The target is a SufE family protein from the Alteromonas/Salinimonas group, possibly a single domain of it.

Target sequence: MSEALLPIARQVKAAGSWDELTRQLMLAAKTLPAMPAQLKVEANQVRGCQSKVWLAYNPVLSPAFQGYSEAKIIRGVLTVLLEKANDLSGSQRPAYDYTGYLTRLGISRNISQSRADGVAQIIRRLHELAC

Its site includes a helical stretch bearing Trp18, Asp19, Thr22, Arg23, Met26, Leu27, Ala29 and Lys30. Loop residues Gln50 and Ser51 also contribute, as do the segments from Glu70 to Arg75 and from Ser112 to Arg115. The binder is a 94-residue minibinder that meets this surface with two helices.

Starting binder sequence: NEEEEEGLTPGERTELIIRRLKTMIIELRMEQKILQKLIRELAREIAEAKDKKDKKELKKLRQFVKENLAYVKEEIIKAEDRLEEEEEKHHHHQ

Folding the sequences together gives this model.
Amino acid sequence: MSEALLPIARQVKAAGSWDELTRQLMLAAKTLPAMPAQLKVEANQVRGCQSKVWLAYNPVLSPAFQGYSEAKIIRGVLTVLLEKANDLSGSQRPAYDYTGYLTRLGISRNISQSRADGVAQIIRRLHELAC
Amino acid sequence: NEEEEEGLTPGERTELIIRRLKTMIIELRMEQKILQKLIRELAREIAEAKDKKDKKELKKLRQFVKENLAYVKEEIIKAEDRLEEEEEKHHHHQ
């Protein structure tokens, strides 16, 4: 049974070209709520990213995951990831296949290698934080 | 990538960094071109939009994309500066 698509994921999946995917990632990035300044600290930085990325997790909050990126392309991908991560139950989060999720949405085929490395680090951090 | 850098001499590490920077600059310039194309596309859509609310949202998106273009241009400059620095280090190896 295929997974029902969340609103932002649906818009991204509908993109039929690299140009339209970029447009949808810009739209997604615009929707990401501002991350509180007190959470944009070194301890919350995702290591191994070429641009600064922050992720914070508190399972008793809504949303449980908060994040931000200085690079708007990465911010767009982060928004898609956080939409899914925050929709998951706490028990689902540690092992969810985010890489497969991005592939199914068509994001993976259009990201440069440098950006893909950063996204892989974000995904690793999502798993670590949820454990 | 930290694992790929283990066991490298300083000269070998510099060579790896130079290759990564050159690739990153090429990729950033490709991103720049896509963003410039998107800005032109949005300009056309704004001119053609009949609905005031749609036109306003298109203008907000165009501004957001323009800010991203400026950021990517800064990333290119920083990467080019780092490349120059690393190439200087390379010239000092045996």
């Amino acid at each position: 049974m295929s997974e029902a698509l969340l609103p932002i994921a649906r818009q991204v999946k509908a993109a039929g070209s690299w140009d339209e995917l970029t447009r949808q990632l810009m739209l997604a990035a615009k929707t990401l709520p501002a991350m509180p300044a007190q959470l944009k600290v070194e301890a919350n930085q995702v290591r191994g990213c070429q641009s600064k990325v922050w992720l914070a997790y508190n399972p008793v909050l809504s949303p449980a995951f908060q994040g931000y990126s200085e690079a708007k392309i990465i911010r767009g991908v982060l928004t898609v990831l956080l939409e899914k991560a925050n929709d998951l139950s706490g028990s689902q989060r540690p092992a969810y296949d985010y890489t497969g999720y991005l592939t199914r949405l068509g994001i993976s085929r259009n990201i440069s290698q440098s950006r893909a490395d950063g996204v892989a680090q974000i995904i690793r951090r999502l798993h670590e934080l949820a454990c | 990538n930290e694992e790929e850098e283990e066991g490298l001499t300083p000269g070998e590490r510099t060579e790896l960094i130079i290759r990564r920077l050159k690739t990153m600059i090429i990729e950033l310039r490709m991103e720049q071109k896509i963003l410039q194309k998107l800005i032109r596309e949005l300009a056309r859509e704004i001119a053609e939009a009949k609905d005031k609310k749609d036109k306003k949202e298109l203008k907000k998106l165009r501004q957001f994309v323009k800010e991203n273009l400026a950021y990517v241009k800064e990333e290119i400059i920083k990467a080019e500066d780092r490349l120059e620095e690393e190439e200087e280090k390379h010239h000092h190896h045996q």

All structures and outcomes here come from computation, and none has been measured. Each mutant is compared with the parent, meaning the best design up to that point.

Problem: What is the binding verdict on K37E?

Solution: Unfavorable, with weaker binding predicted. Lys37, on the binder's first helix, rests against the target's Asp19 and forms a salt bridge with it. Glutamate puts a negative charge beside that aspartate, so attraction probably gives way to repulsion. Lys37 stays.

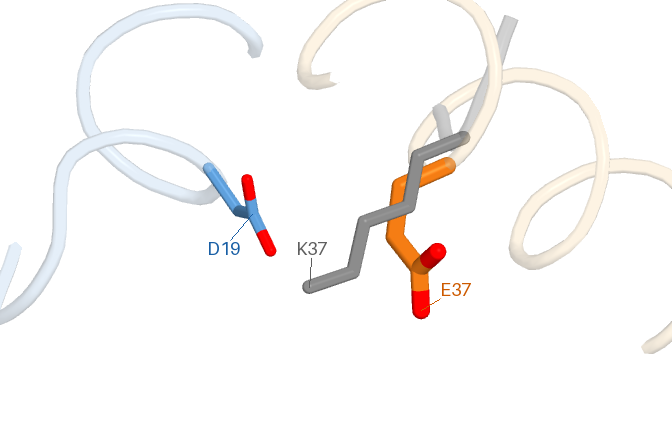
K37E beside target Asp19, with the old side chain in gray, the new one in orange and the target's residues in blue. These views use one predicted model apiece and draw its polar contacts as dashes; only those that persist from model to model count as bonds in the text.

Problem: Is the effect of E3D on affinity enhancing, neutral or detrimental?

Solution: Neutral, by prediction. Binder position 3 lies in a loop near the start of the chain, where neither glutamate nor the shorter aspartate keeps any lasting contact with the target. The parent is unchanged.

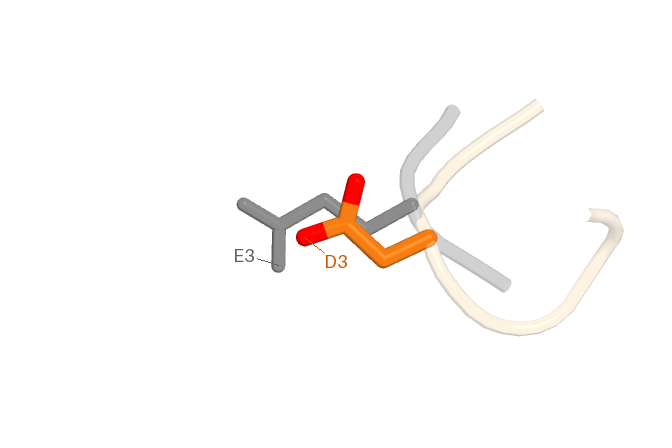
E3D, with no target residue near enough to be drawn.

Problem: Does L28M weaken binding?

Solution: No, predicted binding looks unaffected. Leu28, on the binder's first helix, only grazes the target's Arg115, and methionine grazes Gln50 instead. Neither nonpolar side chain engages these polar neighbors much, and the mutation is not kept.

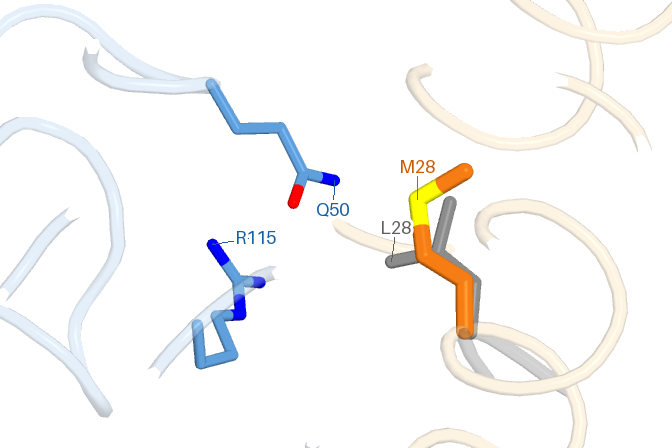
L28M with target Gln50 and Arg115.

Problem: What happens to binding when the binder carries L38H?

Solution: Predicted binding deteriorates sharply. Leu38, on the first helix, lies against the target's Arg23, whose long side chain offers a nonpolar stem as well as a charged tip. The histidine mutant cannot be placed reliably on the target, so its contacts are unknown. A rigid, polar ring may fit poorly where leucine sits, and Leu38 stays.

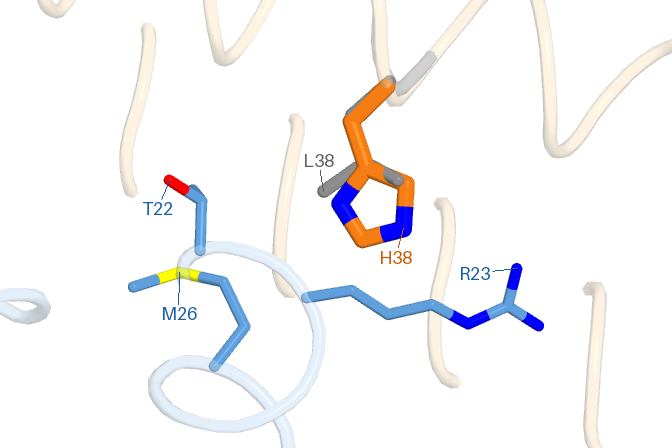
L38H laid onto the parent's pose, with target Thr22, Arg23 and Met26.

Problem: What would you expect if L28R were applied to the binder?

Solution: Expect stronger binding, according to the prediction. Where leucine only brushes the target's Arg115, arginine lies against it and hydrogen bonds to the target's Gln50 and Ser114. This brings like charges together, but the added polar contacts and packing appear to outweigh that cost here. The L28R mutant becomes the parent.

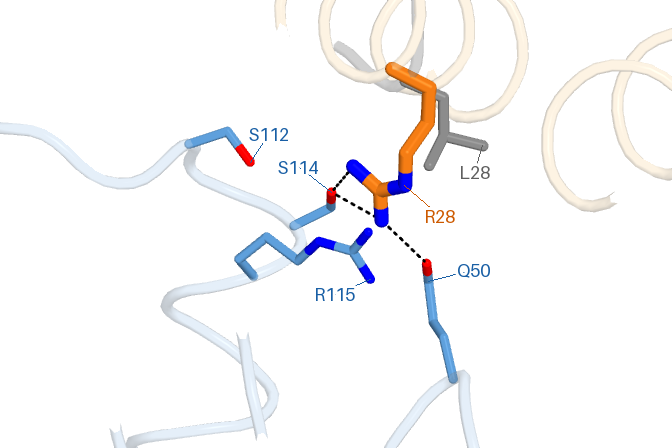
L28R with target Gln50, Ser112, Ser114 and Arg115.

Problem: Does the M24P mutant retain, exceed or fall short of the parent's binding?

Solution: It is predicted to fall short. In this parent, Met24 on the first helix lightly touches the target's Gln50 and Ser114, and proline keeps only the touch on Gln50. So small a change in contact explains little. More likely, proline, which lacks a backbone amide hydrogen, disturbs the helix just ahead of the binder's Glu27 and Arg28. Met24 stays.

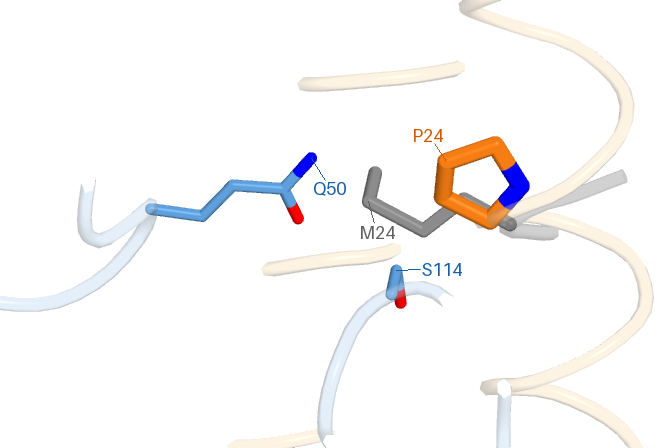
M24P with target Gln50 and Ser114.

Problem: What is the verdict on K60Q?

Solution: Indifferent, with no real change in predicted binding. Lys60, on the binder's second helix, just reaches the target's Lys30, and so does glutamine. Removing a positive charge near another might seem helpful, but the contact is probably too marginal to matter. The parent stands.

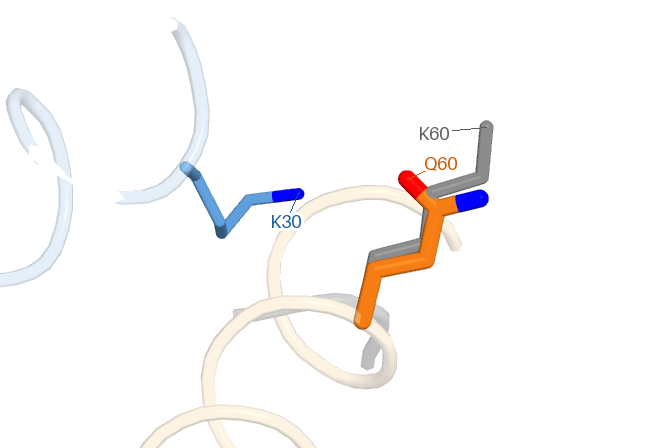
K60Q with target Lys30.

Problem: How would you classify the effect of E57I on affinity?

Solution: Strongly detrimental, in the prediction. Neither Glu57 nor isoleucine at this second-helix position holds a steady contact with the target. One turn along, however, the binder's Leu61 loses its packing against the target's Met26. The harm may therefore be indirect, perhaps a shift of the helix, though the contacts do not establish a cause. Glu57 stays.

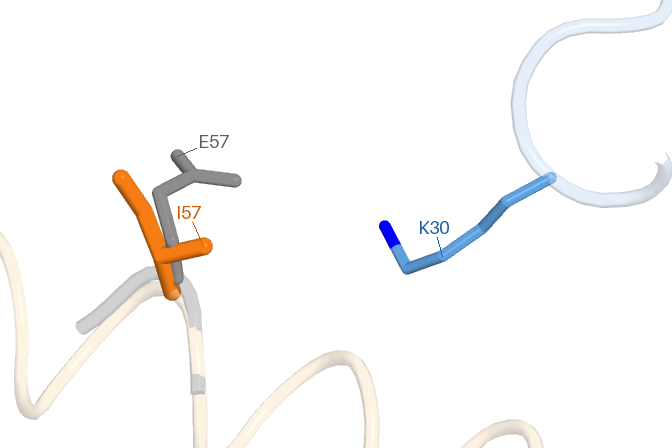
E57I with target Lys30.

Problem: Does N68A weaken binding?

Solution: No, it is predicted to strengthen it. Asn68, on the second helix, rests against the target's Met26 and Lys72, while alanine touches only Lys72. Elsewhere, the binder's Glu31 gains packing against the target's Ile73 and Arg115, and its Tyr71 gains contact with Ser51, although its Arg28 loses the hydrogen bond to Gln50. A small side chain that favors helices may let the binder settle more snugly. The parent is now L28R/N68A.

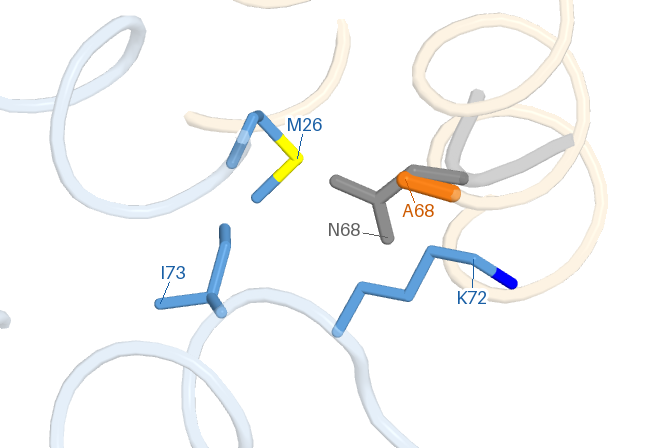
N68A with target Met26, Lys72 and Ile73.

Problem: How does binding respond when the binder carries K60E?

Solution: Predicted binding stays level. Glutamate could in principle pair with the target's Lys30, but it only skims that residue, as the binder's lysine does. Positive, neutral and negative side chains all fare alike at this edge of the interface, and Lys60 stays.

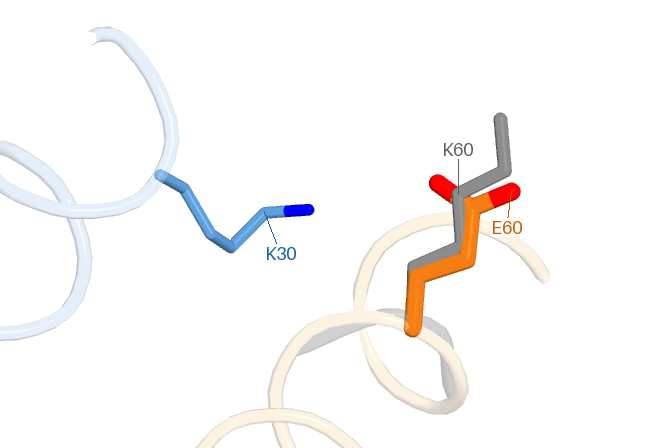
K60E with target Lys30.

Problem: What would you expect from Y71R?

Solution: Expect much weaker binding, going by the prediction. Tyr71, on the binder's second helix, sits against the target's Ser51, Glu70 and Ala71 and hydrogen bonds to Glu70. Arginine might seem a natural partner for that glutamate, yet the mutant yields no trustworthy bound structure. The broad ring probably supplies a fit that a flexible, charged chain cannot. Tyr71 stays.

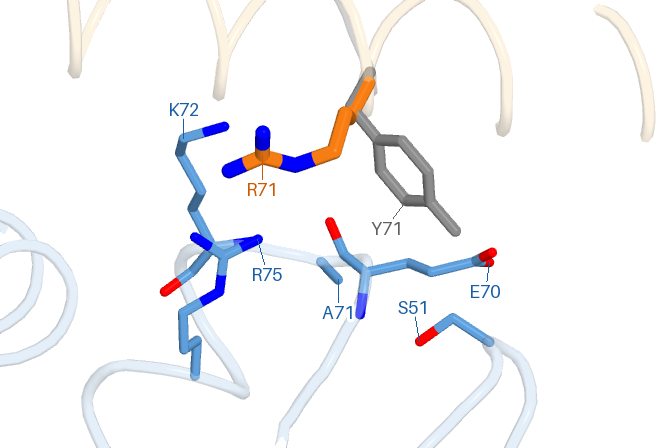
Y71R laid onto the parent's pose, with target Ser51, Glu70, Ala71, Lys72 and Arg75.

Problem: Does M24I retain, exceed or fall short of the parent's binding?

Solution: It retains it, by prediction. The binder's Met24 now rests against the target's Gln50, whereas isoleucine only brushes Gln50 and Ser114. That packing seems dispensable, which supports the idea that proline's trouble lies in the backbone. The mutation is not kept.

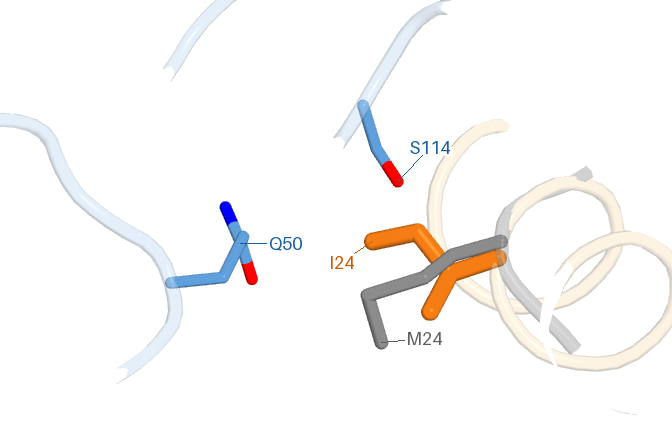
M24I with target Gln50 and Ser114.

Problem: What is the binding verdict on I34Q?

Solution: Indifferent, with no real change predicted. Ile34, on the first helix, nestles against the target's Trp18 and Thr22. Glutamine keeps the Trp18 contact and hydrogen bonds to Asp19, while the binder's Leu38 takes up contact with Thr22. The gains and the loss appear to balance, and Ile34 stays.

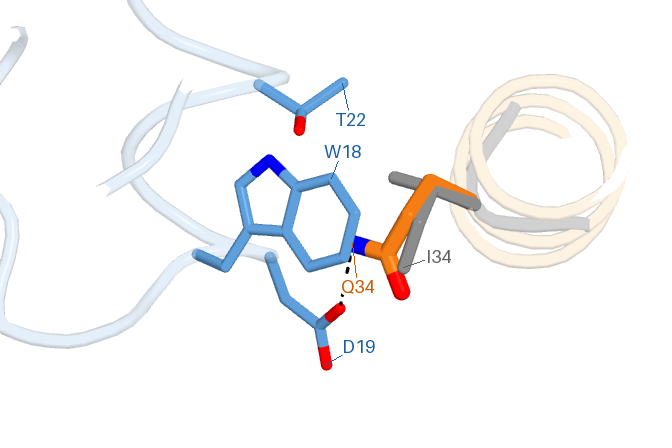
I34Q with target Trp18, Asp19 and Thr22.

Problem: Is E2D enhancing, neutral or detrimental?

Solution: Neutral, as computed. Like its neighbor at position 3, this binder loop residue makes no persistent contact with the target in either form, and the charge is preserved. The parent stands.

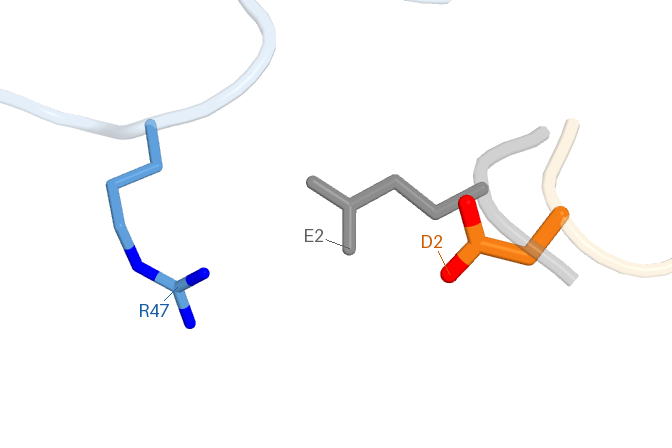
E2D with target Arg47.

Problem: Does E57L weaken binding?

Solution: Yes, the predicted loss is large. Although the binder's Glu57 has no steady partner on the target, the leucine mutant cannot be docked with confidence. Leucine suits helices well, so isoleucine's poorer fit to a helix is unlikely to be the whole story here. Both mutations replace a negative charge with a nonpolar group, which suggests that charge or polarity matters, but the contacts do not show why. Glu57 stays.

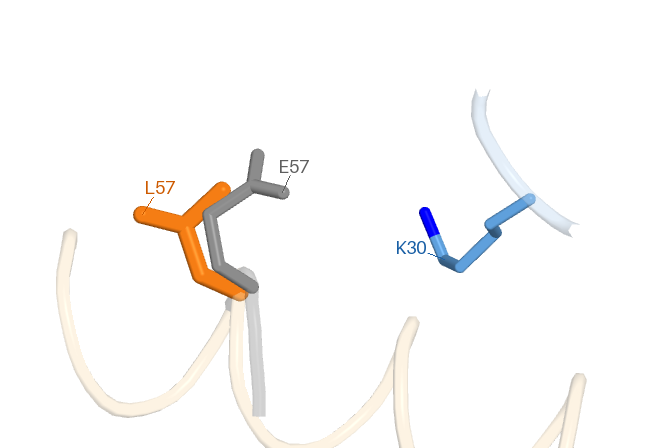
E57L laid onto the parent's pose, with target Lys30.

Problem: What happens to binding when the binder carries E27K?

Solution: Predicted binding deteriorates badly. Glu27, on the first helix, lies against the target's Ser112 and hydrogen bonds to the backbone of Gln113 and Ser114, as well as to the Ser114 side chain. A carboxylate suits the exposed backbone amides at the start of a helix. Lysine cannot accept such bonds and would bring positive charge near the target's Arg115, which may be why no dependable pose emerges. Glu27 stays.

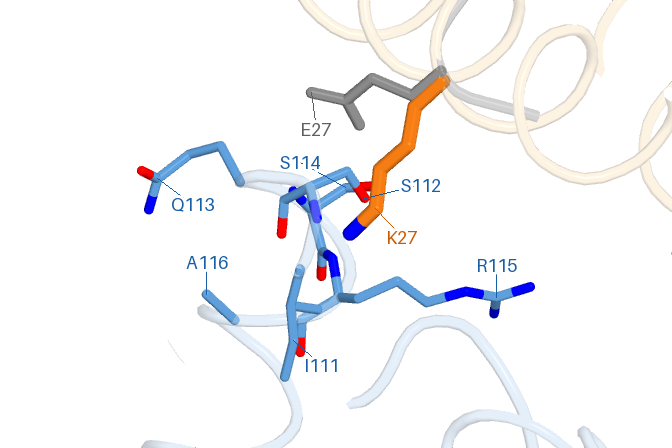
E27K laid onto the parent's pose, with target Ile111 through Ala116, including Ser114 and Arg115.

Problem: What would you expect if R28L were applied to the parent?

Solution: Expect roughly unchanged binding, on the prediction. Restoring leucine removes the hydrogen bond to the target's Ser114 and most of the contact with Arg115, and the binder's Glu31 no longer meets Ile73. It also relieves the like-charge pairing with Arg115. With Ala68 present, arginine has already lost its bond to Gln50, so its earlier advantage may depend on the surrounding fit. Arg28 stays.

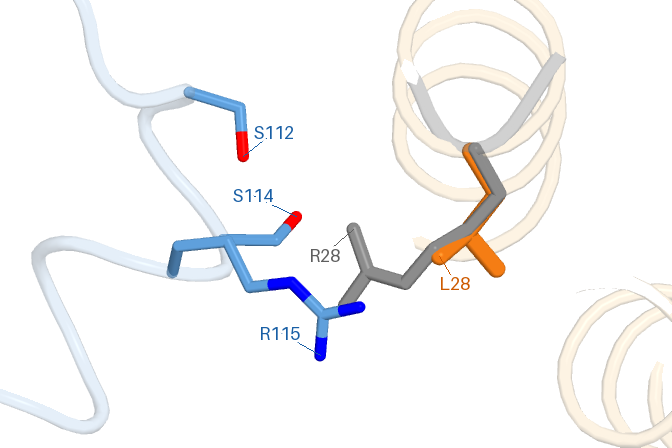
R28L with target Ser112, Ser114 and Arg115.

Problem: Does L58Y retain, exceed or fall short of the parent's binding?

Solution: It is predicted to retain it. Leucine and tyrosine at this second-helix position both make only glancing contact with the target's Arg23. The binder's Glu41 gains a salt bridge to Arg23, but no net benefit follows. The mutation is not kept.

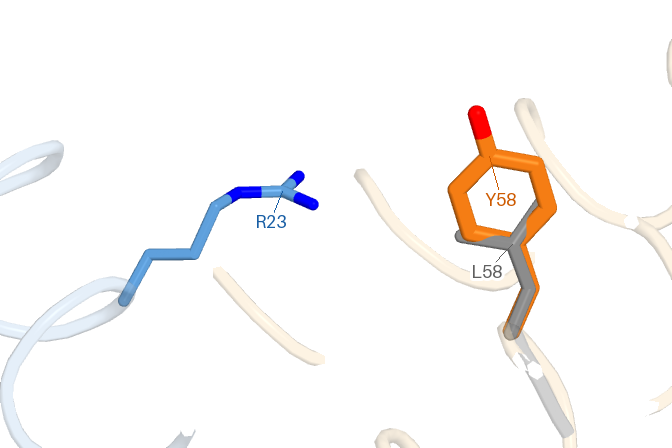
L58Y with target Arg23.

Problem: What is the verdict on M24L?

Solution: Indifferent, with predicted binding about the same. Like isoleucine, leucine trades methionine's packing against the target's Gln50 for light touches on Gln50 and Ser114. The binder's Glu27 also loses its hydrogen bond to the Gln113 backbone, apparently at little cost while its bonds to Ser114 remain. Met24 stays.

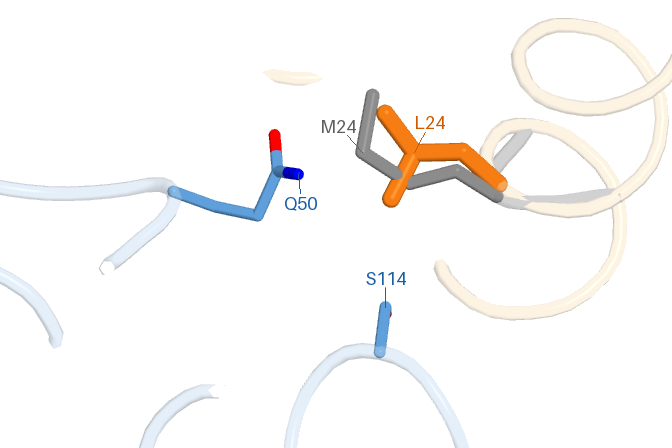
M24L with target Gln50 and Ser114.

The best design overall is L28R/N68A. It is predicted to bind better than the starting design, and its interface is modelled with confidence.

Final binder sequence: NEEEEEGLTPGERTELIIRRLKTMIIERRMEQKILQKLIRELAREIAEAKDKKDKKELKKLRQFVKEALAYVKEEIIKAEDRLEEEEEKHHHHQ

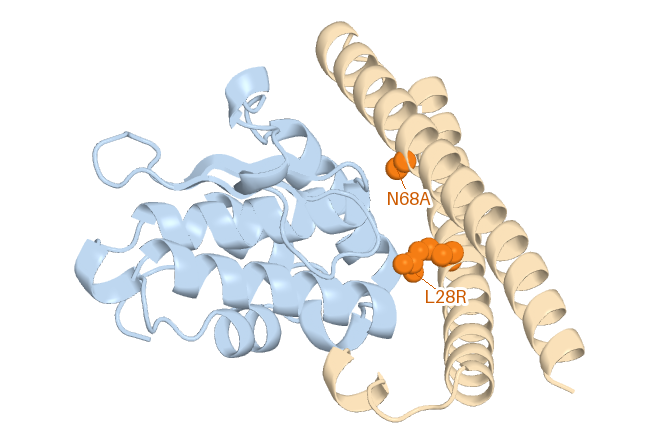
The whole final complex, with the target in pale blue, the binder in pale orange and the side chains that differ from the start as orange spheres.

On the binder's first helix, the predictions favor a carboxylate at position 27 for the target's Ser112 to Ser114 segment, a positive charge at 37 for Asp19, and leucine at 38 against Arg23. Arginine at 28 helps initially, though leucine does about as well once Ala68 is present. On the second helix, they favor a small residue at 68 beside the target's Lys72, tyrosine at 71 against Ser51, Glu70 and Ala71, and glutamate at 57 despite its lack of a steady partner.

Other modelled contacts are not tested by mutation. The binder's Leu61, Phe64 and Val65 form a nonpolar patch over the target's Met26, and its Met30 meets Trp18. Its glutamates pair with the target's basic residues: Glu31 and Glu75 with Arg115, Glu45 with Arg23, and Glu67 with Lys72.

Binder positions 2, 3, 34, 58 and 60 tolerate the substitutions tried, and position 24 accepts isoleucine or leucine. The predictions argue against reversing the charge at 27 or 37, and against proline at 24, histidine at 38, isoleucine or leucine at 57, and arginine at 71.